The target is a DUF951 domain-containing protein from Actinomycetota: MIRIVPIKVGDQVKLKKPHPCGANDWRVIKLGMDIGLQCQKCGRQVRLLRRDFDRRFRGHLDGLDRNGDSLDGNLEGEV

The starting antibody Fv, with heavy (H:) and light (L:) chains each numbered sequentially, is: VH: EVQLVESGAEVKKPGASVKVSCKASGYTFTDTQLTWVRQAPGQGLEWMGWIYPKNDVKNYAQRLQGRVTMTTDTSTSTAYMELRSLRSDDTAVYYCAREIIITNDDDDDAHDPWGQGTLVTVSS VL: DIQMTQSPSSLSASVGDRVTITCRASQSIEYKLNWYQQKPGKAPKLLISAAYYLQSGVPSRFSGSGSGTDFTLTISSLQPDDFATYYCQQEYSVYLTFGQGTKLEIK

Co-folded model of the target and the binder:
């Protein structure tokens, strides 16, 4: 009973557990039957089945599901 | 067309260092990891490390820690692998390779380009 | 490091045969396994990524299966161009590792 998570290509997301490189900052690079993600720290690209993505999803990084810029008063791991 | 072109073959003595270059073209150099893999004569593939040029983040095979340095020059789209304190068992062909790209399109993810390989011979 | 063990180390087969090569990881790697083909004097060529995804330009007689620790590469009807050495490679860890290779020869 996993809800379909609304996402689009280019979204930055957090997952249940970090990538083995230690980061938890993923850019959505592919949508479809599977979801393509790129770790923003190390550049590694991974595929998840859509149901696995929906189960592991823990929110958008740029303002908690907002489709706006997080205003950058402090520099995070994006740059 | 995506291409990786490596520097020429090298002959070295034990204890020396070697620096192999890998010039990339046909894609945005900073978008993907670049990996170094070596293959001793008659042997299998051995991963050496990867580097992500955008952030200069890198990781090396544990057996090579302390002897290997990987760098990039984004202004020339060139990656470098330096291996120090060479031994005879470092004799190998050294490859650079671009990481797999996930896309919905066939064109770019169809090809996981590798350099042509650089033979490094370490002998007394 | 995650160790990758291929079986068999070498294999003789005839054109038209169905060929299966296995790869076992020392721990779960989910489906983060790649298959490469290498011919003598050439760089490796990626055949399959993420255990299942056939790369563009790779013949449909190649397929991959498995997840967790046990993976297979299958060639459904062997062709002359398929005689090569095959490597599996995991990318679950930040420390990548290759299997030792499986040499596929003409019987």
């Amino acid at each position: 009973m996993i809800r379909i998570v609304p996402i689009k290509v280019g979204d930055q997301v957090k997952l249940k557990k970090p990538h083995p490189c230690g980061a938890n900052d993923w850019r959505v690079i592919k949508l479809g039957m599977d979801i393509g993600l790129q770790c923003q720290k190390c550049g590694r690209q991974v595929r998840l089945l859509r149901r696995d993505f929906d189960r592991r999803f823990r929110g958008h990084l740029d303002g908690l599901d907002r489709n706006g810029d997080s205003l950058d008063g402090n520099l995070e791991g994006e740059v | 067309e995506v291409q990786l072109v490596e520097s020429g073959a090298e002959v070295k003595k034990p204890g020396a260092s070697v620096k192999v270059s890998c010039k990339a073209s046909g894609y945005t150099f900073t978008d993907t990891q670049l990996t170094w893999v070596r293959q001793a004569p008659g042997q299998g593939l051995e991963w050496m490390g990867w580097i992500y040029p955008k952030n200069d983040v890198k990781n090396y095979a544990q057996r090579l820690q302390g002897r290997v340095t990987m760098t990039t020059d984004t202004s020339t789209s060139t990656a470098y692998m330096e291996l120090r304190s060479l031994r005879s068992d470092d004799t190998a062909v050294y490859y650079c390779a671009r990481e797999i790209i996930i896309t919905n399109d066939d064109d770019d993810d169809a090809h996981d380009p590798w350099g042509q390989g650089t033979l490094v011979t370490v002998s007394s | 490091d995650i160790q990758m063990t291929q079986s068999p180390s070498s294999l003789s087969a005839s054109v038209g045969d169905r060929v299966t090569i296995t790869c076992r990881a020392s721990q779960s790697i989910e489906y983060k396994l790649n298959w490469y083909q290498q011919k003598p004097g050439k760089a490796p060529k990626l055949l399959i990524s993420a255990a299942y995804y056939l790369q563009s330009g790779v013949p449909s007689r190649f397929s991959g299966s498995g997840s967790g620790t046990d993976f297979t590469l299958t060639i459904s009807s062997l062709q002359p161009d398929d005689f090569a050495t095959y490597y599996c490679q995991q990318e679950y860890s930040v420390y990548l590792t290759f299997g030792q290779g499986t040499k596929l020869e003409i019987k």

All structures and binding effects here are computed predictions, with none measured in a laboratory.

## Candidate 1

With H:T32D and L:Y53K, predicted affinity is far lower than the starting design's. No reliable pose emerges. H:T32 only grazes target Q45, but L:Y53 in CDR-L2 packs against target R47, which a lysine might repel. Both substitutions are dropped.

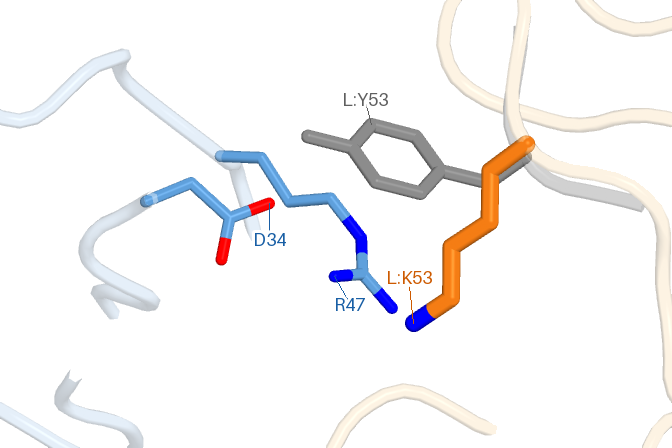
L:Y53K overlaid on the earlier pose near D34 and R47, with the old side chain gray, the new orange and target residues blue. Here and below, any dashes link polar atoms that lie close in one sampled model; the discussion ignores those that don't recur across predictions.

## Candidate 2

When you introduce H:I101V and L:K32E, predicted affinity rises. Position H:101 still skims target Q45, and L:32 still packs on target V46. In CDR-H3, H:I102 gains packing on target G36 while H:N104 loses it on K30. Glutamate plausibly suits this arginine-rich surface better than lysine, though neither substitution is tested alone. This becomes the current lead.

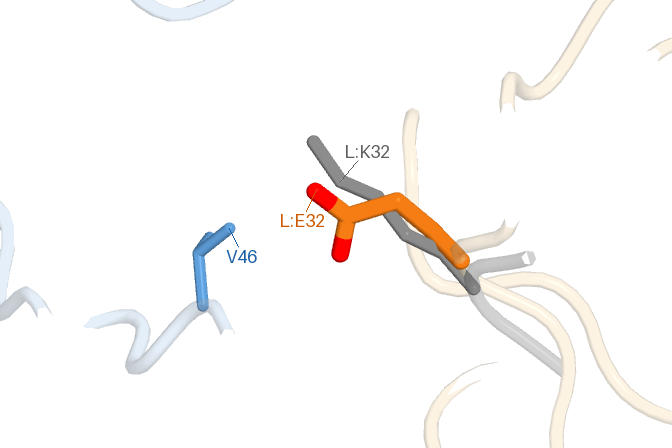
L:K32E beside target V46.

## Candidate 3

The predicted effect of H:V57N and L:S93G is roughly neutral. In CDR-H2, asparagine turns a glancing contact into a hydrogen bond to the target's K41 backbone, but H:N55 loses its bond to Q40, perhaps cancelling the gain. Glycine preserves L:93's backbone bond to target R44. The lead is unchanged.

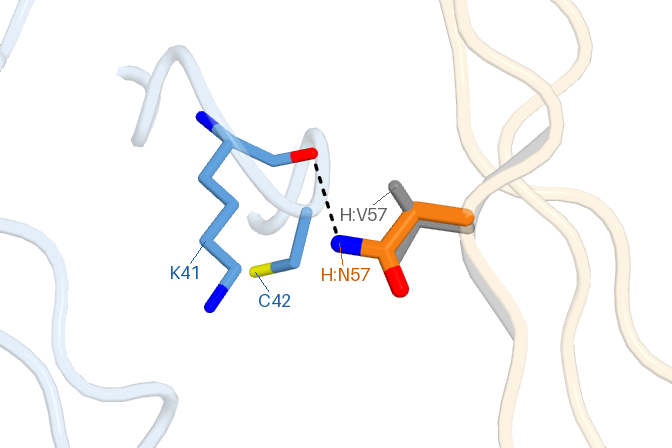
H:V57N with target K41 and C42.

## Candidate 4

H:Y52D with H:N55A sharply reduces predicted binding, leaving no trustworthy pose. In the lead, the H:Y52 ring lies across the target's K41–C42–G43 loop, and H:N55 hydrogen-bonds to the Q40 and K41 backbone. The pair removes both ring and amide, and is dropped.

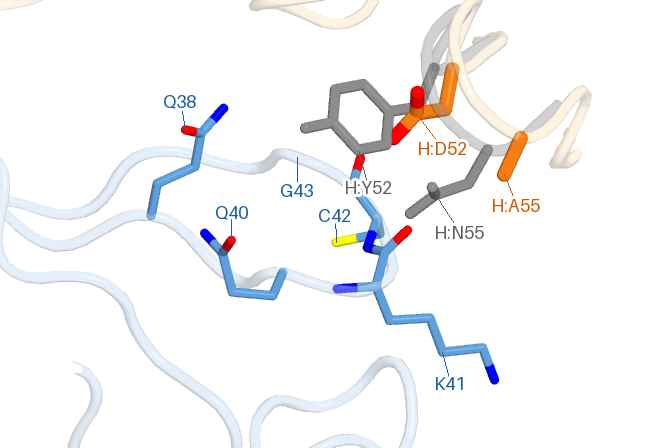
H:Y52D and H:N55A overlaid on the earlier pose, with target Q38 and Q40–G43.

## Candidate 5

H:Y52I and L:Y53D render the modelled binder far less sticky, with no dependable pose. Isoleucine is hydrophobic but lacks tyrosine's flat face. Aspartate complements target R47 in charge but offers little packing surface. Either lost ring could be responsible, and the lead stands.

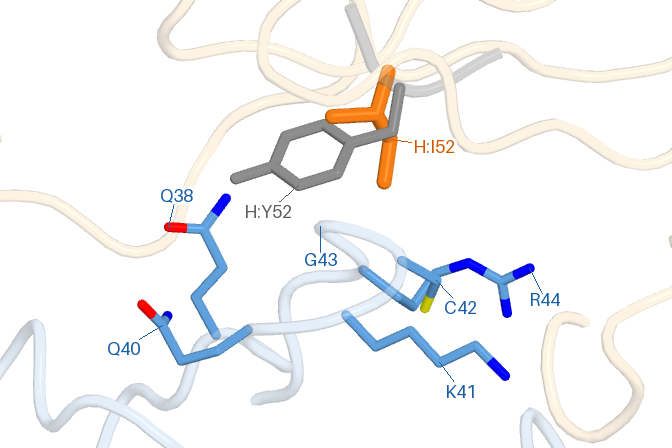
H:Y52I overlaid on the earlier pose, with target Q38 and Q40–R44.

## Candidate 6

Variant H:V101P plus H:N104L has predicted affinity similar to the lead's. Proline grazes target Q45 as valine does, and leucine gives up asparagine's faint contacts. H:D105 gains a salt bridge to target R47 as L:A50 loses packing there, and the hydrogen bond to target D34 passes from L:Y52 to L:Y53. These exchanges seem to balance, and neither substitution is kept.

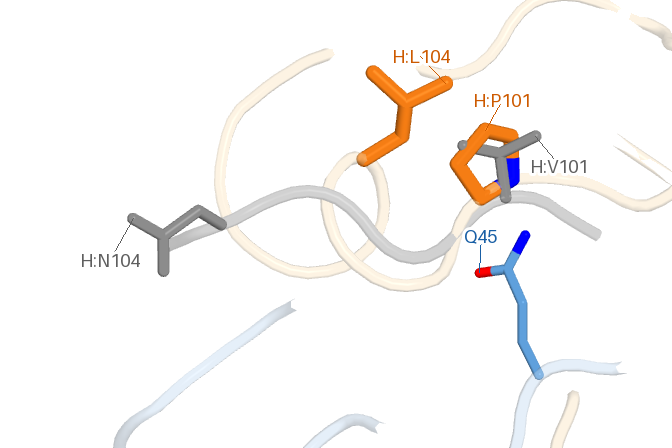
H:N104L and H:V101P with target Q45, the old binder overlaid on the new pose.

## Candidate 7

When you put in L:Y31F and L:Y92H, predicted affinity holds. Position L:31 remains marginal, near target D52. Histidine gives up L:Y92's hydrogen bond to target K17 and most of its packing on P20, and L:E32 loses packing on target V46. These contacts appear dispensable here, but the lead stays.

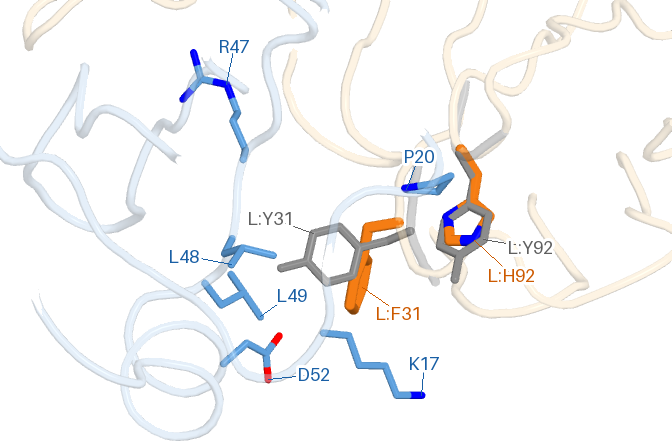
L:Y92H and L:Y31F with target K17, P20, R47, L48, L49 and D52.

## Candidate 8

The computed effect of H:D31A and L:L96F is about neutral. H:31 in CDR-H1 bonds to target Q38 through backbone, which alanine preserves. Phenylalanine loses leucine's slight touch on target R44. L:S93's bond to R44 and L:A50's packing on R47 also disappear without evident cost. Neither substitution is retained.

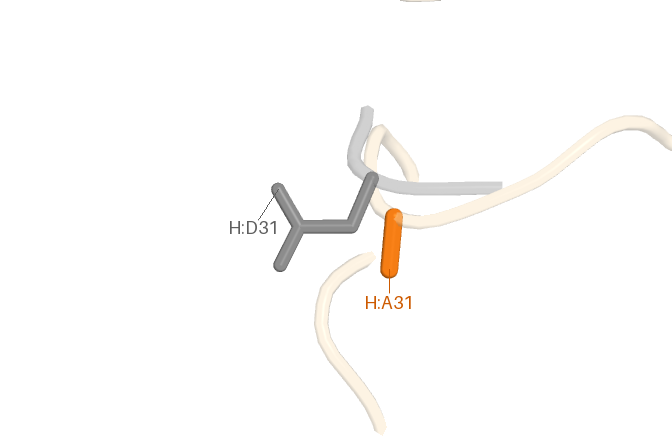
Close-up of H:D31A.

## Candidate 9

H:V57N with H:I100P boosts predicted binding. Asparagine again bonds to the target's K41 backbone, this time with no accompanying loss at H:N55. Proline barely reaches target Q45, but neighboring H:V101 now packs on it, perhaps because proline stiffens CDR-H3. Since H:V57N gave no net gain alongside L:S93G, its partner seems to matter. Both substitutions enter the current lead.

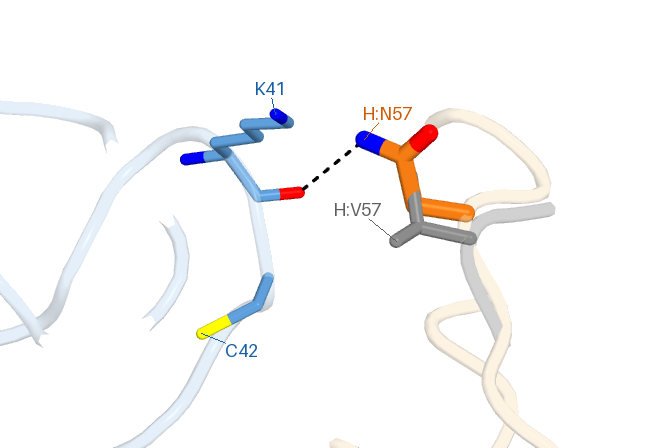
H:V57N with target K41 and C42.

## Candidate 10

H:E99Y and L:Y53H make the binder less sticky in the model. H:E99 in CDR-H3 packs on target R44 and Q45 and hydrogen-bonds to the Q45 backbone, whereas tyrosine keeps only the R44 packing. Histidine still packs on target R47 and adds a hydrogen bond, so the lost glutamate is the likelier cause. Both are dropped.

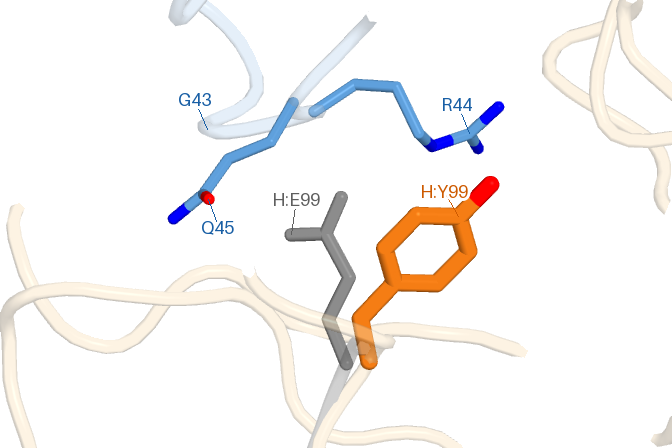
H:E99Y with target G43, R44 and Q45.

## Candidate 11

Variant L:Y92L plus L:S93Y has lower predicted affinity than the lead. In CDR-L3, leucine only brushes target P20, while L:93 keeps its backbone bond to R44. H:Q33 loses packing on target G43 and R44. Histidine at L:92 also loosened the P20 contact without penalty, so the bulk added at L:93 may matter more. The lead stands.

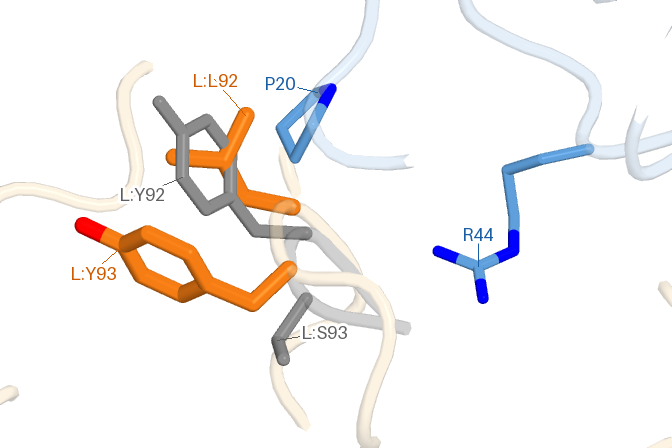
L:Y92L and L:S93Y with target P20 and R44.

## Candidate 12

When you introduce H:Y52A and L:L96K, predicted affinity falls steeply, and no convincing pose remains. Alanine cannot cover the target's K41–G43 loop, and lysine puts positive charge where leucine grazed target R44. Both changes could hurt, and neither is kept.

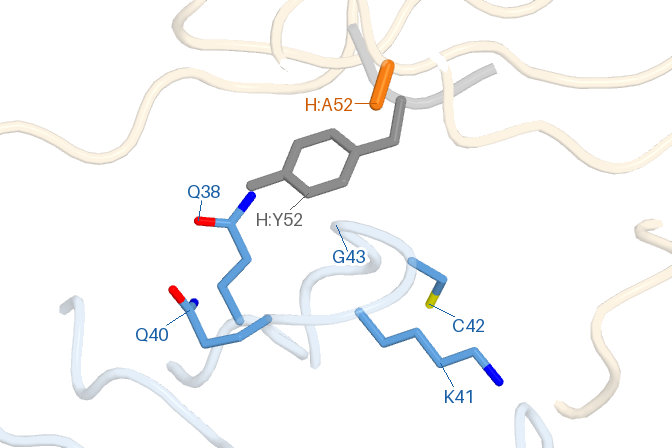
H:Y52A overlaid on the earlier pose, with target Q38 and Q40–G43.

## Candidate 13

The predicted effect of H:I102G and L:E32R is strongly negative. H:I102 packs across the target's strands at K30, G36 and Q45–R47, with a backbone bond to Q45. Glycine retains only a faint touch on R47. Arginine still packs on target V46 but sits near the like-charged R56. Lost packing and repulsion probably both contribute, and the lead stays.

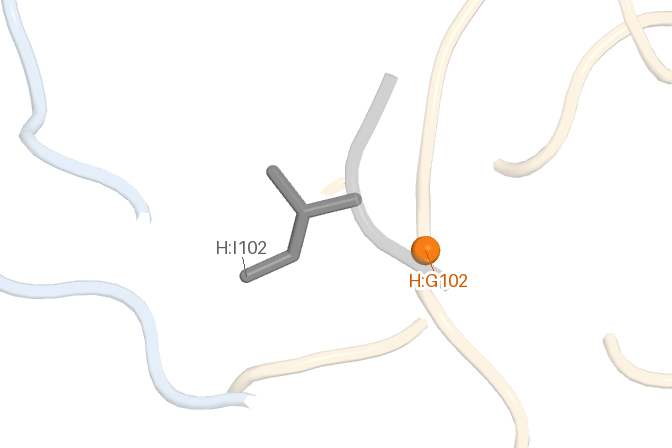
H:I102G, with the old binder overlaid on the new pose.

## Candidate 14

H:Y52E with L:E91G greatly reduces predicted binding, and the pose becomes uncertain. Glutamate might attract target K41 but cannot reproduce the ring's packing. Glycine may loosen CDR-L3 where L:91 makes its backbone bond to target R44. The pair is dropped.

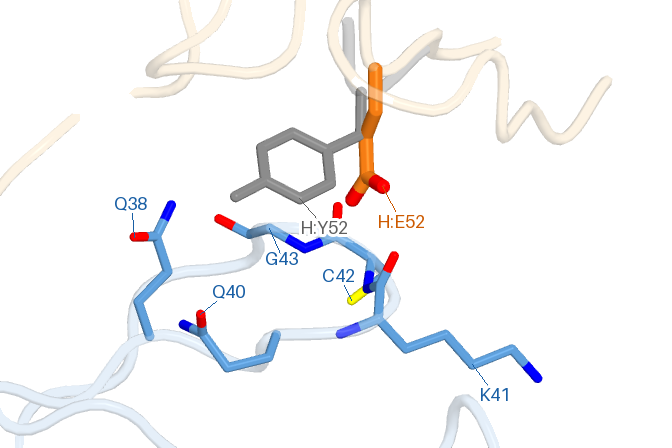
H:Y52E overlaid on the earlier pose, with target Q38 and Q40–G43.

## Candidate 15

H:D31Y and H:T103A leave the modelled binder about as sticky as the lead. The backbone bond to target Q38 survives another side chain, and H:103 stays on the fringe of target K30. H:Q33 loses packing on target G43 and R44, suggesting that this loss alone does not explain candidate 11. The lead is unchanged.

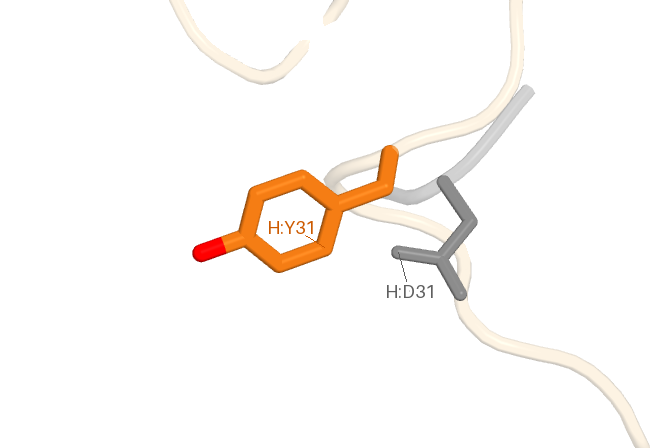
Close-up of H:D31Y.

## Candidate 16

Variant H:Y52N plus L:E30D has far lower predicted affinity, with no reliable pose. Asparagine removes the ring from the target's K41–G43 loop. Aspartate keeps the charge of L:E30 in CDR-L1 but may be too short for its salt bridge to target R56. Neither is kept.

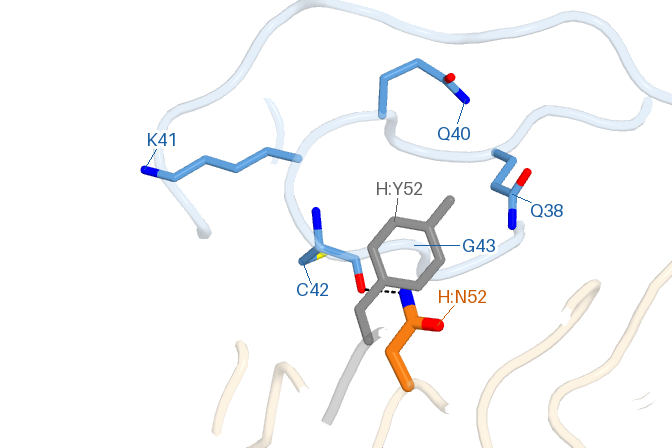
H:Y52N with target Q38 and Q40–G43.

## Candidate 17

When you put in L:E91V and L:Y95R, predicted affinity rises. Valine keeps the backbone bond to target R44, and L:95 makes no lasting target contact before or after. Between them, L:V94 gains packing on target P20 and a backbone bond to R44, although H:V101 loses packing on Q45. The benefit may come from a better-seated CDR-L3. This becomes the current lead.

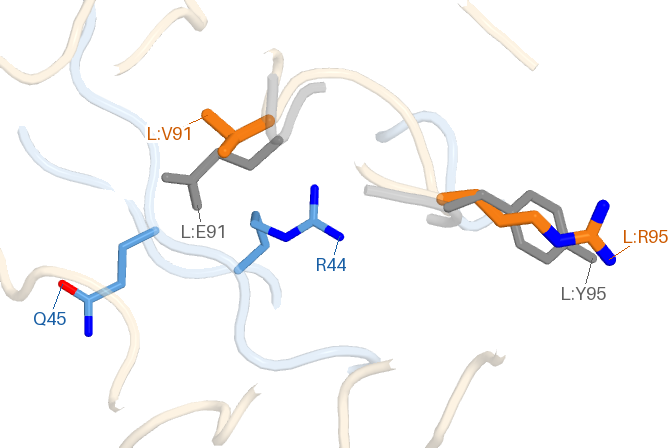
L:E91V and L:Y95R with target R44 and Q45.

## Candidate 18

The predicted effect of H:Q33K and H:D108L is strongly negative. H:Q33 in CDR-H1 hydrogen-bonds to target R44 and the C42 backbone. Lysine loses both bonds and the R44 packing, and brings positive charge near that arginine. H:E99 and L:E32 gain salt bridges to R44 but lose their contacts with Q45 and V46, respectively. H:108 has no steady target contact either way, making H:Q33K the likelier cause. Both are dropped.

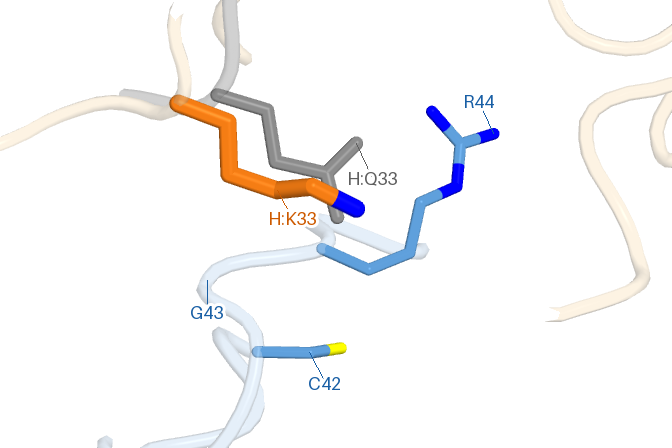
H:Q33K with target C42, G43 and R44.

## What the target wants

The best design is candidate 17, which carries H:V57N, H:I100P, H:I101V, L:K32E, L:E91V and L:Y95R. It has a confidently modelled interface and is predicted to bind far better than the start.

Its sequence is: VH: EVQLVESGAEVKKPGASVKVSCKASGYTFTDTQLTWVRQAPGQGLEWMGWIYPKNDNKNYAQRLQGRVTMTTDTSTSTAYMELRSLRSDDTAVYYCAREPVITNDDDDDAHDPWGQGTLVTVSS VL: DIQMTQSPSSLSASVGDRVTITCRASQSIEYELNWYQQKPGKAPKLLISAAYYLQSGVPSRFSGSGSGTDFTLTISSLQPDDFATYYCQQVYSVRLTFGQGTKLEIK

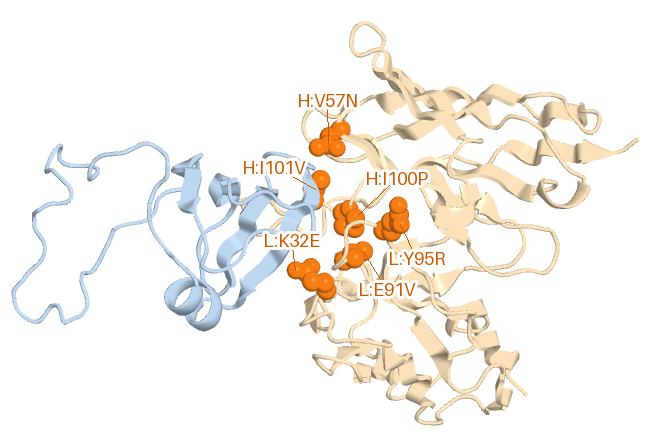
The final complex, with the target pale blue, the binder pale orange and side chains that differ from the start as orange spheres.

The predictions favor a binder that grips the target's K41–R47 stretch. Its loop end suits aromatic packing from H:W50 and H:Y52, with neutral amides at H:33, H:55 and H:57 bonding to exposed target backbone. Every candidate replacing H:Y52 loses its pose, although each also carries a second substitution. Along the target's strand, the predictions favor glutamate at H:99, a substantial hydrophobic side chain at H:102 and tyrosine at L:53 against R47.

On the light chain, glutamates at L:30 and L:32 suit the basic surface around target R56. CDR-L3 holds target R44 through backbone bonds, with valines at L:91 and L:94, the latter also packing on target P20 and C21. H:31 and the marginal positions H:103, H:104 and L:31 appear tolerant.

The predictions argue against stripping the large packing side chains, adding bulk at L:93, or placing positive charge directly beside the target's arginines. Positive charge without steady target contact, as at L:R95, appears acceptable.